Researcher: The target is an ABM domain-containing protein from a candidate division KSB1 bacterium, with the sequence: MTILKLTVFIKPQKRTEFLQAMQSLILAAPPELGCLERAVYQRIDDENAYCCVQIWESQEKMAAHVNTDRFKALLGAIQVLGEKNELSQSVLYPLKAKAEIRP

The starting binder is a nanobody, numbered sequentially along its chain: QVQLVESGGGLVQAGGSLRLSCTASGRTSSIYGTAWFRQAPGKEREFLATVFFRSGSTYYMDSVKGRFTISRDKGKNTVYLQMDSLKPEDTAVYYCTAMLEGSYYYDYWGQGTQVTVSS

Predicted structure:
Amino acid sequence: MTILKLTVFIKPQKRTEFLQAMQSLILAAPPELGCLERAVYQRIDDENAYCCVQIWESQEKMAAHVNTDRFKALLGAIQVLGEKNELSQSVLYPLKAKAEIRP
Amino acid sequence: QVQLVESGGGLVQAGGSLRLSCTASGRTSSIYGTAWFRQAPGKEREFLATVFFRSGSTYYMDSVKGRFTISRDKGKNTVYLQMDSLKPEDTAVYYCTAMLEGSYYYDYWGQGTQVTVSS
Repeated sequence: MTILKLTVFIKPQKRTEFLQAMQSLILAAPPELGCLERAVYQRIDDENAYCCVQIWESQEKMAAHVNTDRFKALLGAIQVLGEKNELSQSVLYPLKAKAEIRP
Repeated sequence: QVQLVESGGGLVQAGGSLRLSCTASGRTSSIYGTAWFRQAPGKEREFLATVFFRSGSTYYMDSVKGRFTISRDKGKNTVYLQMDSLKPEDTAVYYCTAMLEGSYYYDYWGQGTQVTVSS
């Protein structure tokens, strides 16, 4: 599984514009095939900090999504809405066998 | 390297129309997409619309959707912004920008063209 994370620190006066961009460019469309989870979180300790998380079944499917024109349009829109933003990815590595963390 | 030059700005009355042009030169085959931004006096820059060259796909922010249309003339290396039903709040400097292949950001910016909408 691959995690796509977009961290954005939004200018306070631009919060409504940011939420509109997320709704119009990403959340309005159905999840693409291979997208397991898609959510936007707001930090409890900073009302202007958002984390957009997507969980993908494979890196290949996540990479295809990141290269879509729609995703690039989103990044273009937030380019002027945030004080800073960061796009990152992580690969989920299994814990070692026999010493697995139990729920 | 890419250079972008905007033209077509000017003074127009509210309710009127204006068409902006953005002509690209230099390594124009490297351009993945072109977008329009604006900046009103005393305000921060605002993303308006983009067109991507391979797909022809366009995307608009809600503030301009239905009033503004972005289009491209492939043969002239020119992107247009048709602005209809103009309002005084559309008064701004309008910037043409370009995203190159392999980038996720609009890194190349024109000098801007002034649009003034009188009431």

How does it sit?

Modeller: All structures and outcomes here are computed, with no experimental confirmation. The binder's Tyr32 in CDR1 and Phe52, Ser55 and Tyr59 in CDR2 gather around target Asp69. CDR3 lies along the helical stretch from target Val66 to Gln79. The framework also takes part, with Phe37 against target Val80, Phe47 against target Gly76 and Ala77, and Glu44 in a salt bridge with target Lys11.

Researcher: What does Y32F do in CDR1?

Modeller: Predicted binding is greatly reduced. Binder Tyr32 rests against target Asp69 and Lys72 and hydrogen-bonds to that aspartate. Phenylalanine lacks the hydroxyl, but the variant has no reliable pose to show whether losing this bond is the cause.

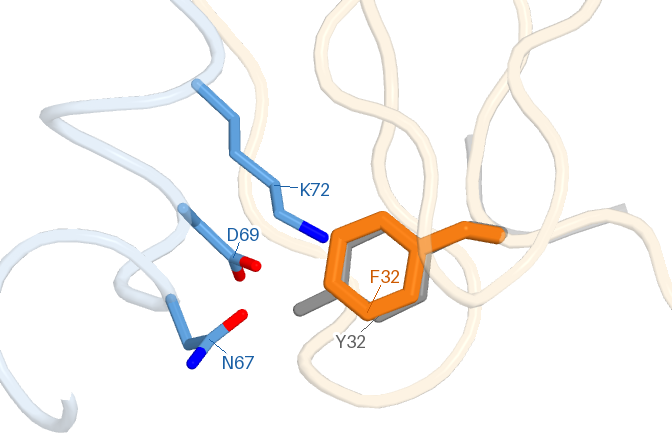
Y32F beside target Asp69 and Lys72, with the old side chain gray, the new one orange and target residues blue. These views use one predicted model apiece and draw its polar contacts as dashes; the description keeps to bonds found in a majority of the models.

Researcher: And Y32D+F52Y+Y59H+Y106M?

Modeller: This sharply reduces predicted binding and leaves the placement uncertain. Four aromatic contacts change across the three CDRs. Binder Asp32 might repel target Asp69, but no substitution can be singled out.

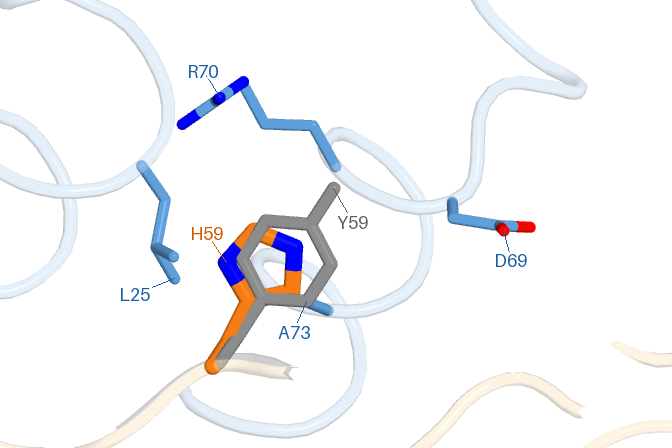
Y59H laid onto the template's pose, near target Leu25, Asp69, Arg70 and Ala73.

Researcher: What about S55N+Y104L?

Modeller: Predicted binding is much reduced. In the template, Ser55 hydrogen-bonds to target Asp69, while Tyr104 bonds to target Asn67 and covers Val66, Lys72 and Leu75. Leucine has neither tyrosine's reach nor its hydroxyl, which may matter, though the new contacts are unresolved.

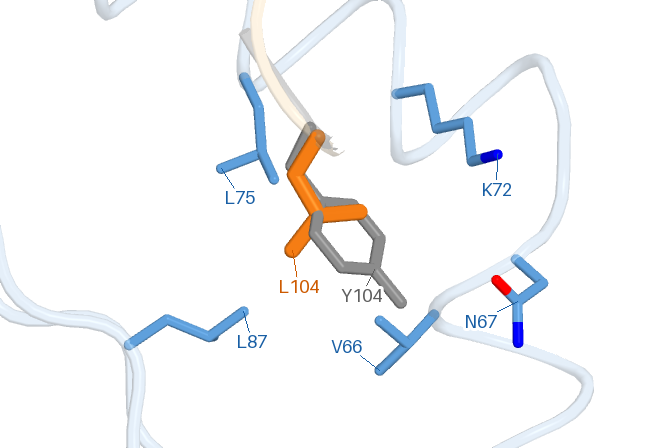
Y104L among target Val66, Asn67, Lys72 and Leu75.

Researcher: How does F52I fare alone?

Modeller: It brings a large reduction in predicted binding, with no dependable pose. Binder Phe52 lies against target Asp69, Lys72 and Ala73. Isoleucine is also hydrophobic, so the flat shape of the ring probably matters.

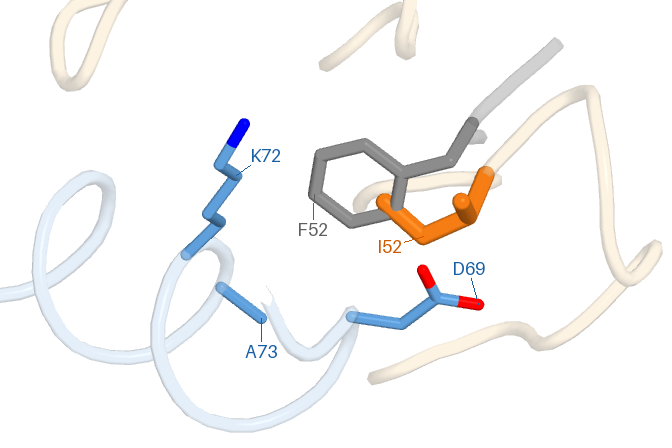
F52I beside target Asp69, Lys72 and Ala73.

Researcher: Y32H+F52Y keeps rings at both positions. What happens?

Modeller: Predicted binding is strongly reduced, and the variant cannot be placed reliably. Both original rings touch target Asp69 and Lys72. Histidine is shorter, and a hydroxyl on binder residue 52 may crowd that surface, but their effects are not separated.

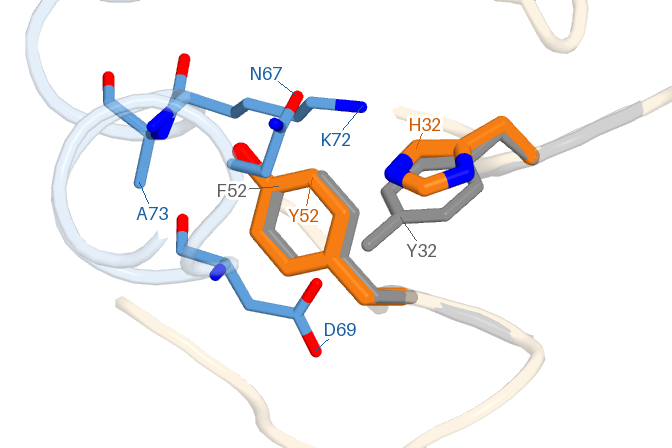
Y32H+F52Y laid onto the template's pose, by target Asp69, Lys72 and Ala73.

Researcher: And S103P+Y104R in CDR3?

Modeller: The pair greatly reduces predicted binding. Binder Ser103 only grazes target Lys72, whereas Tyr104 lies against it. Arginine could repel that lysine and proline could bend the loop, though there is no trustworthy pose to confirm either.

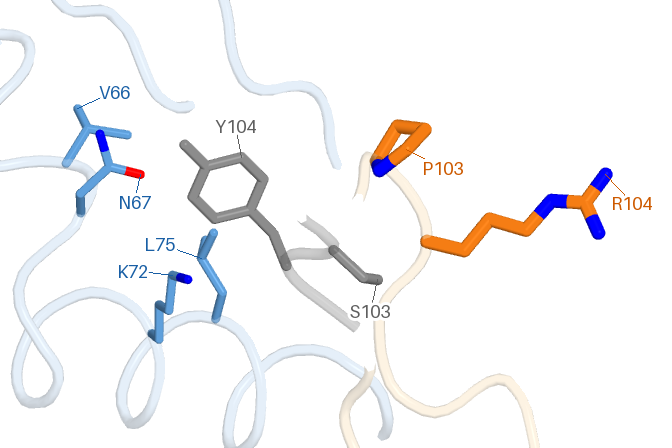
S103P+Y104R laid onto the template's pose, near target Val66, Lys72 and Leu75.

Researcher: What comes of F52I+Y59F?

Modeller: Predicted binding is far reduced, with the placement unresolved. Binder Tyr59 loses the hydroxyl available for its bond to the backbone of target Arg70. However, F52I causes a large drop alone, so this says little about Y59F.

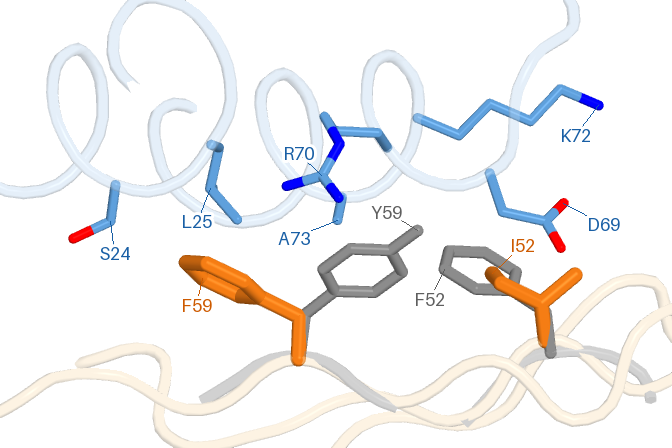
F52I+Y59F laid onto the template's pose, with target Leu25, Arg70, Lys72 and Ala73.

Researcher: And T50N+S57L+S103G+Y106N?

Modeller: Together they reduce predicted binding severely. Binder Thr50, Ser57 and Ser103 merely brush target Ala73, Asp69 and Lys72, respectively, while Tyr106 covers target Gly76. Glycine leaves room for a ring to lie close to a helix, so losing Tyr106 may be costly, but no clear pose emerges.

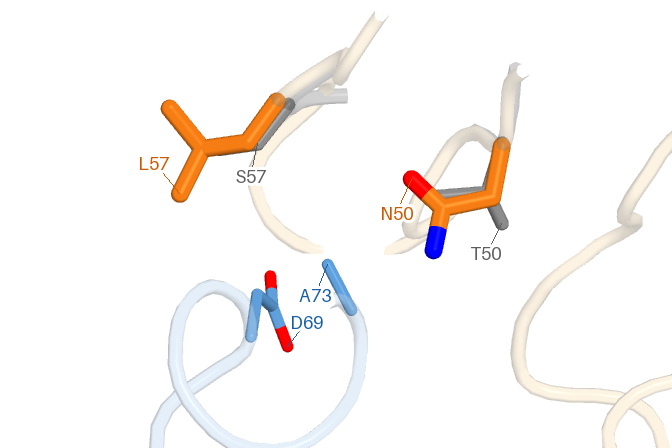
T50N and S57L laid onto the template's pose, beside target Asp69 and Ala73.

Researcher: What does S57F do in CDR2?

Modeller: Predicted binding is greatly improved, and this variant becomes the template. Where serine hardly reached target Asp69, phenylalanine lies against both Asp69 and Arg70. The ring probably covers the carbon portions of these charged residues. Binder Tyr59 gives up its contacts with them and instead touches and hydrogen-bonds to target Ser24.

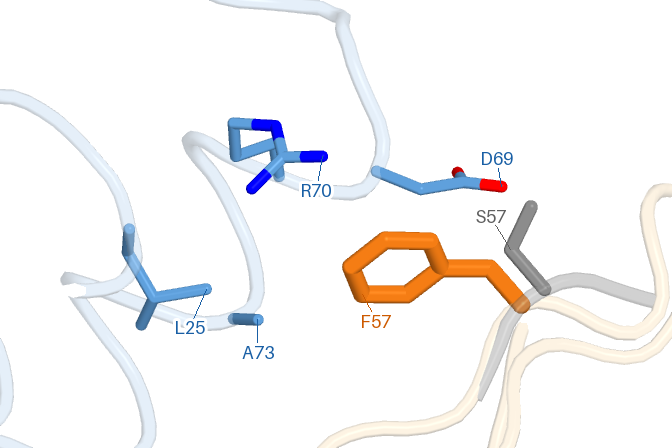
S57F with target Leu25, Asp69, Arg70 and Ala73.

Researcher: And Y105L in CDR3?

Modeller: Predicted binding is essentially unchanged, so the template stays. Leucine meets target Gln79 as tyrosine does, suggesting that this contact needs no ring.

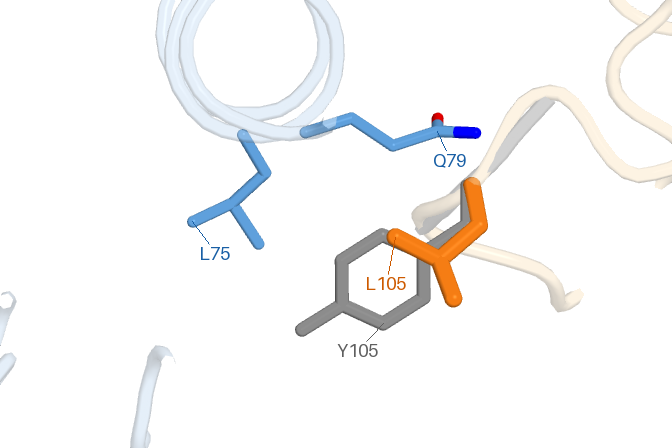
Y105L near target Leu75 and Gln79.

Researcher: What about Y32T+Y105H?

Modeller: Predicted binding is improved, and both substitutions enter the template. Binder His105 keeps the contact with target Gln79, while Thr32 only skims target Asp69 and Lys72, without the old hydrogen bond. Binder Tyr59 also loses its bond to target Ser24, and some framework packing goes. These contacts do not explain the gain, but Tyr32 is evidently replaceable in this background.

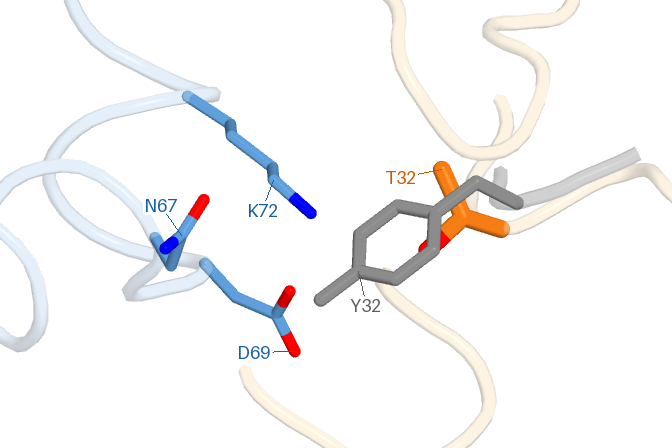
Y32T near target Asn67, Asp69 and Lys72.

Researcher: How does F57L+Y59V compare?

Modeller: It leaves predicted binding much reduced and the pose uncertain. In the template, Phe57 spans target Leu25, Asp69 and Arg70, while Tyr59 touches target Ser24 and Leu25 and bonds to Gln20. Smaller aliphatic side chains probably cannot cover this patch between two helices.

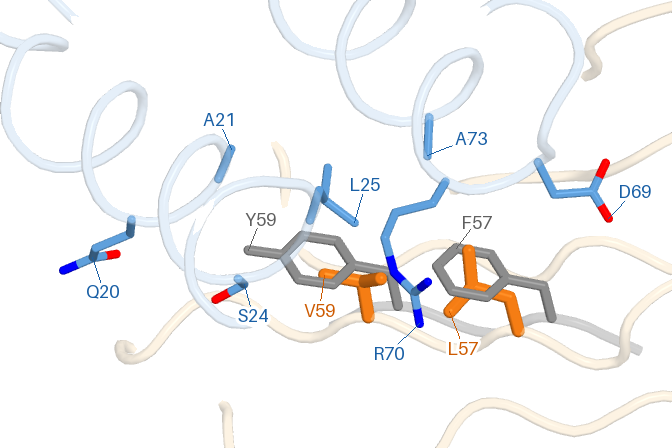
F57L+Y59V facing target Gln20, Ser24, Leu25, Asp69 and Arg70.

Researcher: And F52Y+F57K?

Modeller: Predicted binding is sharply reduced, with no reliable placement. Lysine would put a positive charge where binder Phe57 meets target Arg70, and tyrosine adds a hydroxyl to the ring beside target Ala73. Either could contribute.

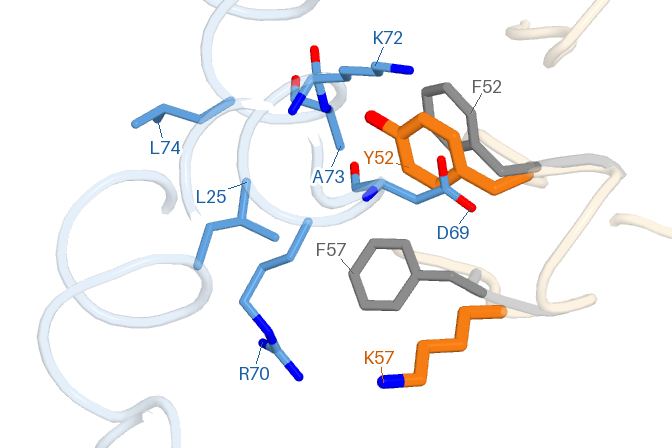
F52Y+F57K laid onto the template's pose, near target Asp69, Arg70, Lys72 and Ala73.

Researcher: What happens with T50S+S55D+Y59F+Y106F?

Modeller: Predicted binding is improved, and all four join the template. Binder Phe59 gives up the bond to target Gln20 but adds Ala21 and Ala77 to its contacts with Ser24 and Leu25, a largely nonpolar patch that plausibly suits it. Binder Ser50 still just grazes target Ala73. Phe106 retains the packing on target Gly76 and Gln79 and the backbone bond to Gln79, which needs no hydroxyl.

Binder Asp55 bonds to target Asp69 through its backbone, although their like charges sit close. Nearby, binder Arg54 gains bonds to target Asn67 and Asp69, and binder Phe57 reaches target Ala73, while Tyr104 loses its bond to target Asn67. No single substitution can take the credit.

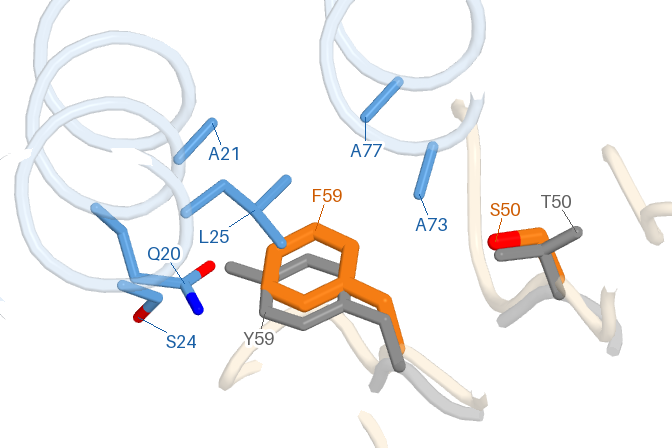
Y59F and T50S with target Ala21, Ser24, Leu25, Ala73 and Ala77.

Researcher: And F59V on that template?

Modeller: A large reduction in predicted binding follows. Valine loses the ring's contacts with target Ala21, Ser24, Leu25 and Ala77 and scarcely reaches Ala73. Binder Glu44 also loses its salt bridge to target Lys11, and binder Tyr60 its backbone bond to target Gln20. Valine appears too short to bridge the helices.

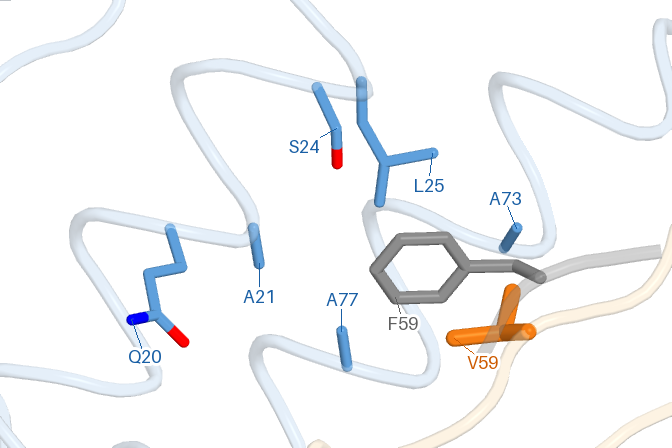
F59V facing target Ala21, Ser24, Leu25, Ala73 and Ala77.

Researcher: What about F52Q+F53R+D55V+Y104M?

Modeller: Predicted binding is greatly reduced, and the new contacts are uncertain. Binder Phe53 and Asp55 sit by target Asp69, while Tyr104 in this template covers target Val66, Phe71, Lys72 and Leu75 and bonds to the Val66 backbone. Losing the binder's rings at 52 and 104 is a plausible cause, though neither is isolated.

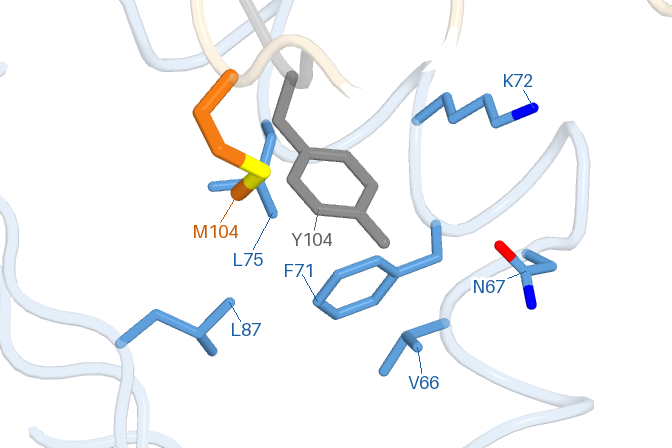
Y104M laid onto the template's pose, among target Val66, Phe71, Lys72 and Leu75.

Researcher: And D55N+F57W+Y104E+F106L?

Modeller: This variant strongly reduces predicted binding and has no dependable pose. Tryptophan may be too bulky beside target Arg70, glutamate brings charge toward target Phe71 and Leu75, and leucine removes the ring over target Gly76. Their effects cannot be separated from each other or from D55N.

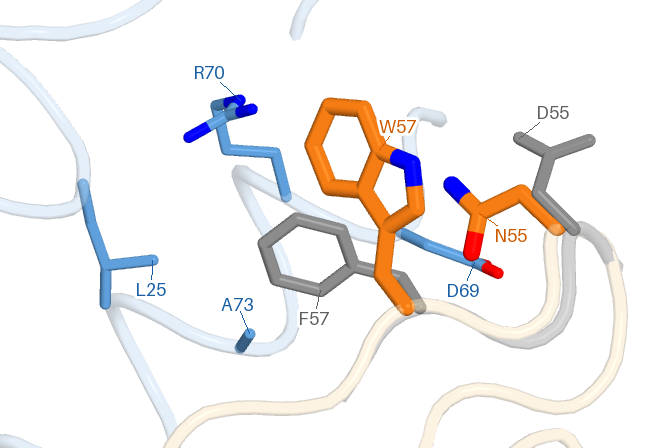
F57W and D55N laid onto the template's pose, near target Leu25, Asp69, Arg70 and Ala73.

Researcher: What does M99V do in CDR3?

Modeller: Predicted binding is reduced. Binder Met99 reaches target Lys72, whereas valine makes no lasting contact, probably because it is shorter. Despite some new packing elsewhere, binder Arg54 ends up near the like charge of target Lys72, and both the salt bridge to target Lys11 and the bond to target Val66 disappear.

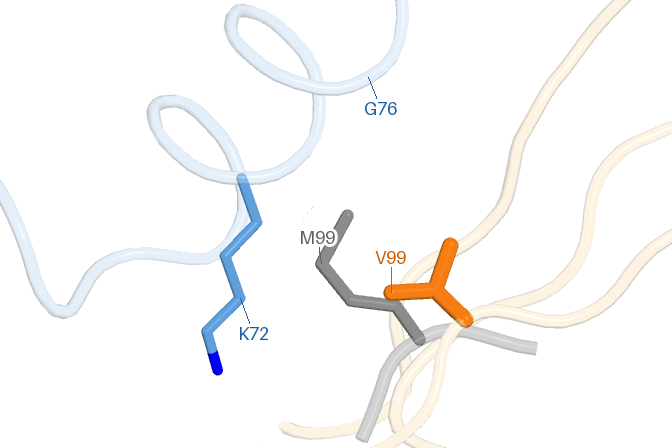
M99V near target Lys72 and Gly76.

Researcher: Which design is best overall?

Modeller: The one carrying Y32T+T50S+S55D+S57F+Y59F+Y105H+Y106F. Its predicted binding is greatly improved over the start, and its interface is modelled with confidence. Its sequence is: QVQLVESGGGLVQAGGSLRLSCTASGRTSSITGTAWFRQAPGKEREFLASVFFRDGFTFYMDSVKGRFTISRDKGKNTVYLQMDSLKPEDTAVYYCTAMLEGSYHFDYWGQGTQVTVSS

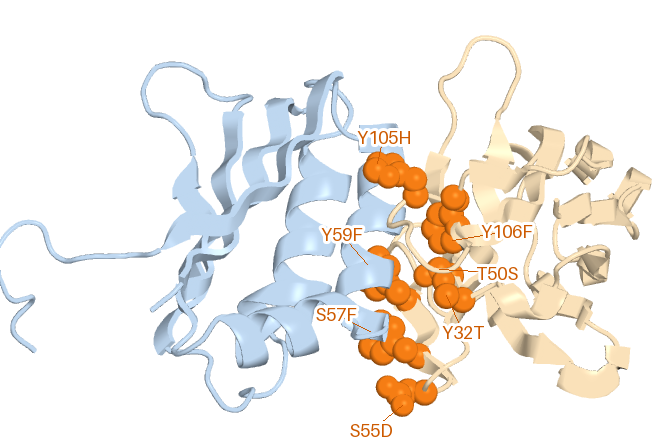
The final complex, with the target pale blue, the binder pale orange and side chains that differ from the start as orange spheres.

Researcher: What does this target want from a binder?

Modeller: The predictions favor aromatic rings spread across its helices. The clearest evidence is in CDR2, with Phe52 against target Asp69, Lys72 and Ala73, Phe57 over target Leu25, Asp69 and Arg70, and Phe59 between target Ala21, Leu25 and Ala77. In CDR3 they favor the long Met99 beside target Lys72. Tyr104 by target Phe71 and Leu75, and a ring at binder position 106 over target Gly76, also look useful, though that evidence comes only from combined substitutions. Framework contacts with target Lys11, Gln20 and Val80 complete the modelled interface.

Binder position 105 is permissive, and threonine at 32, serine at 50 and aspartate at 55 are accepted in the combinations seen. The predictions argue against replacing the rings at 52 and 59 with branched aliphatic side chains, against valine at 99 and, less certainly, against putting a charge at 57 or 104.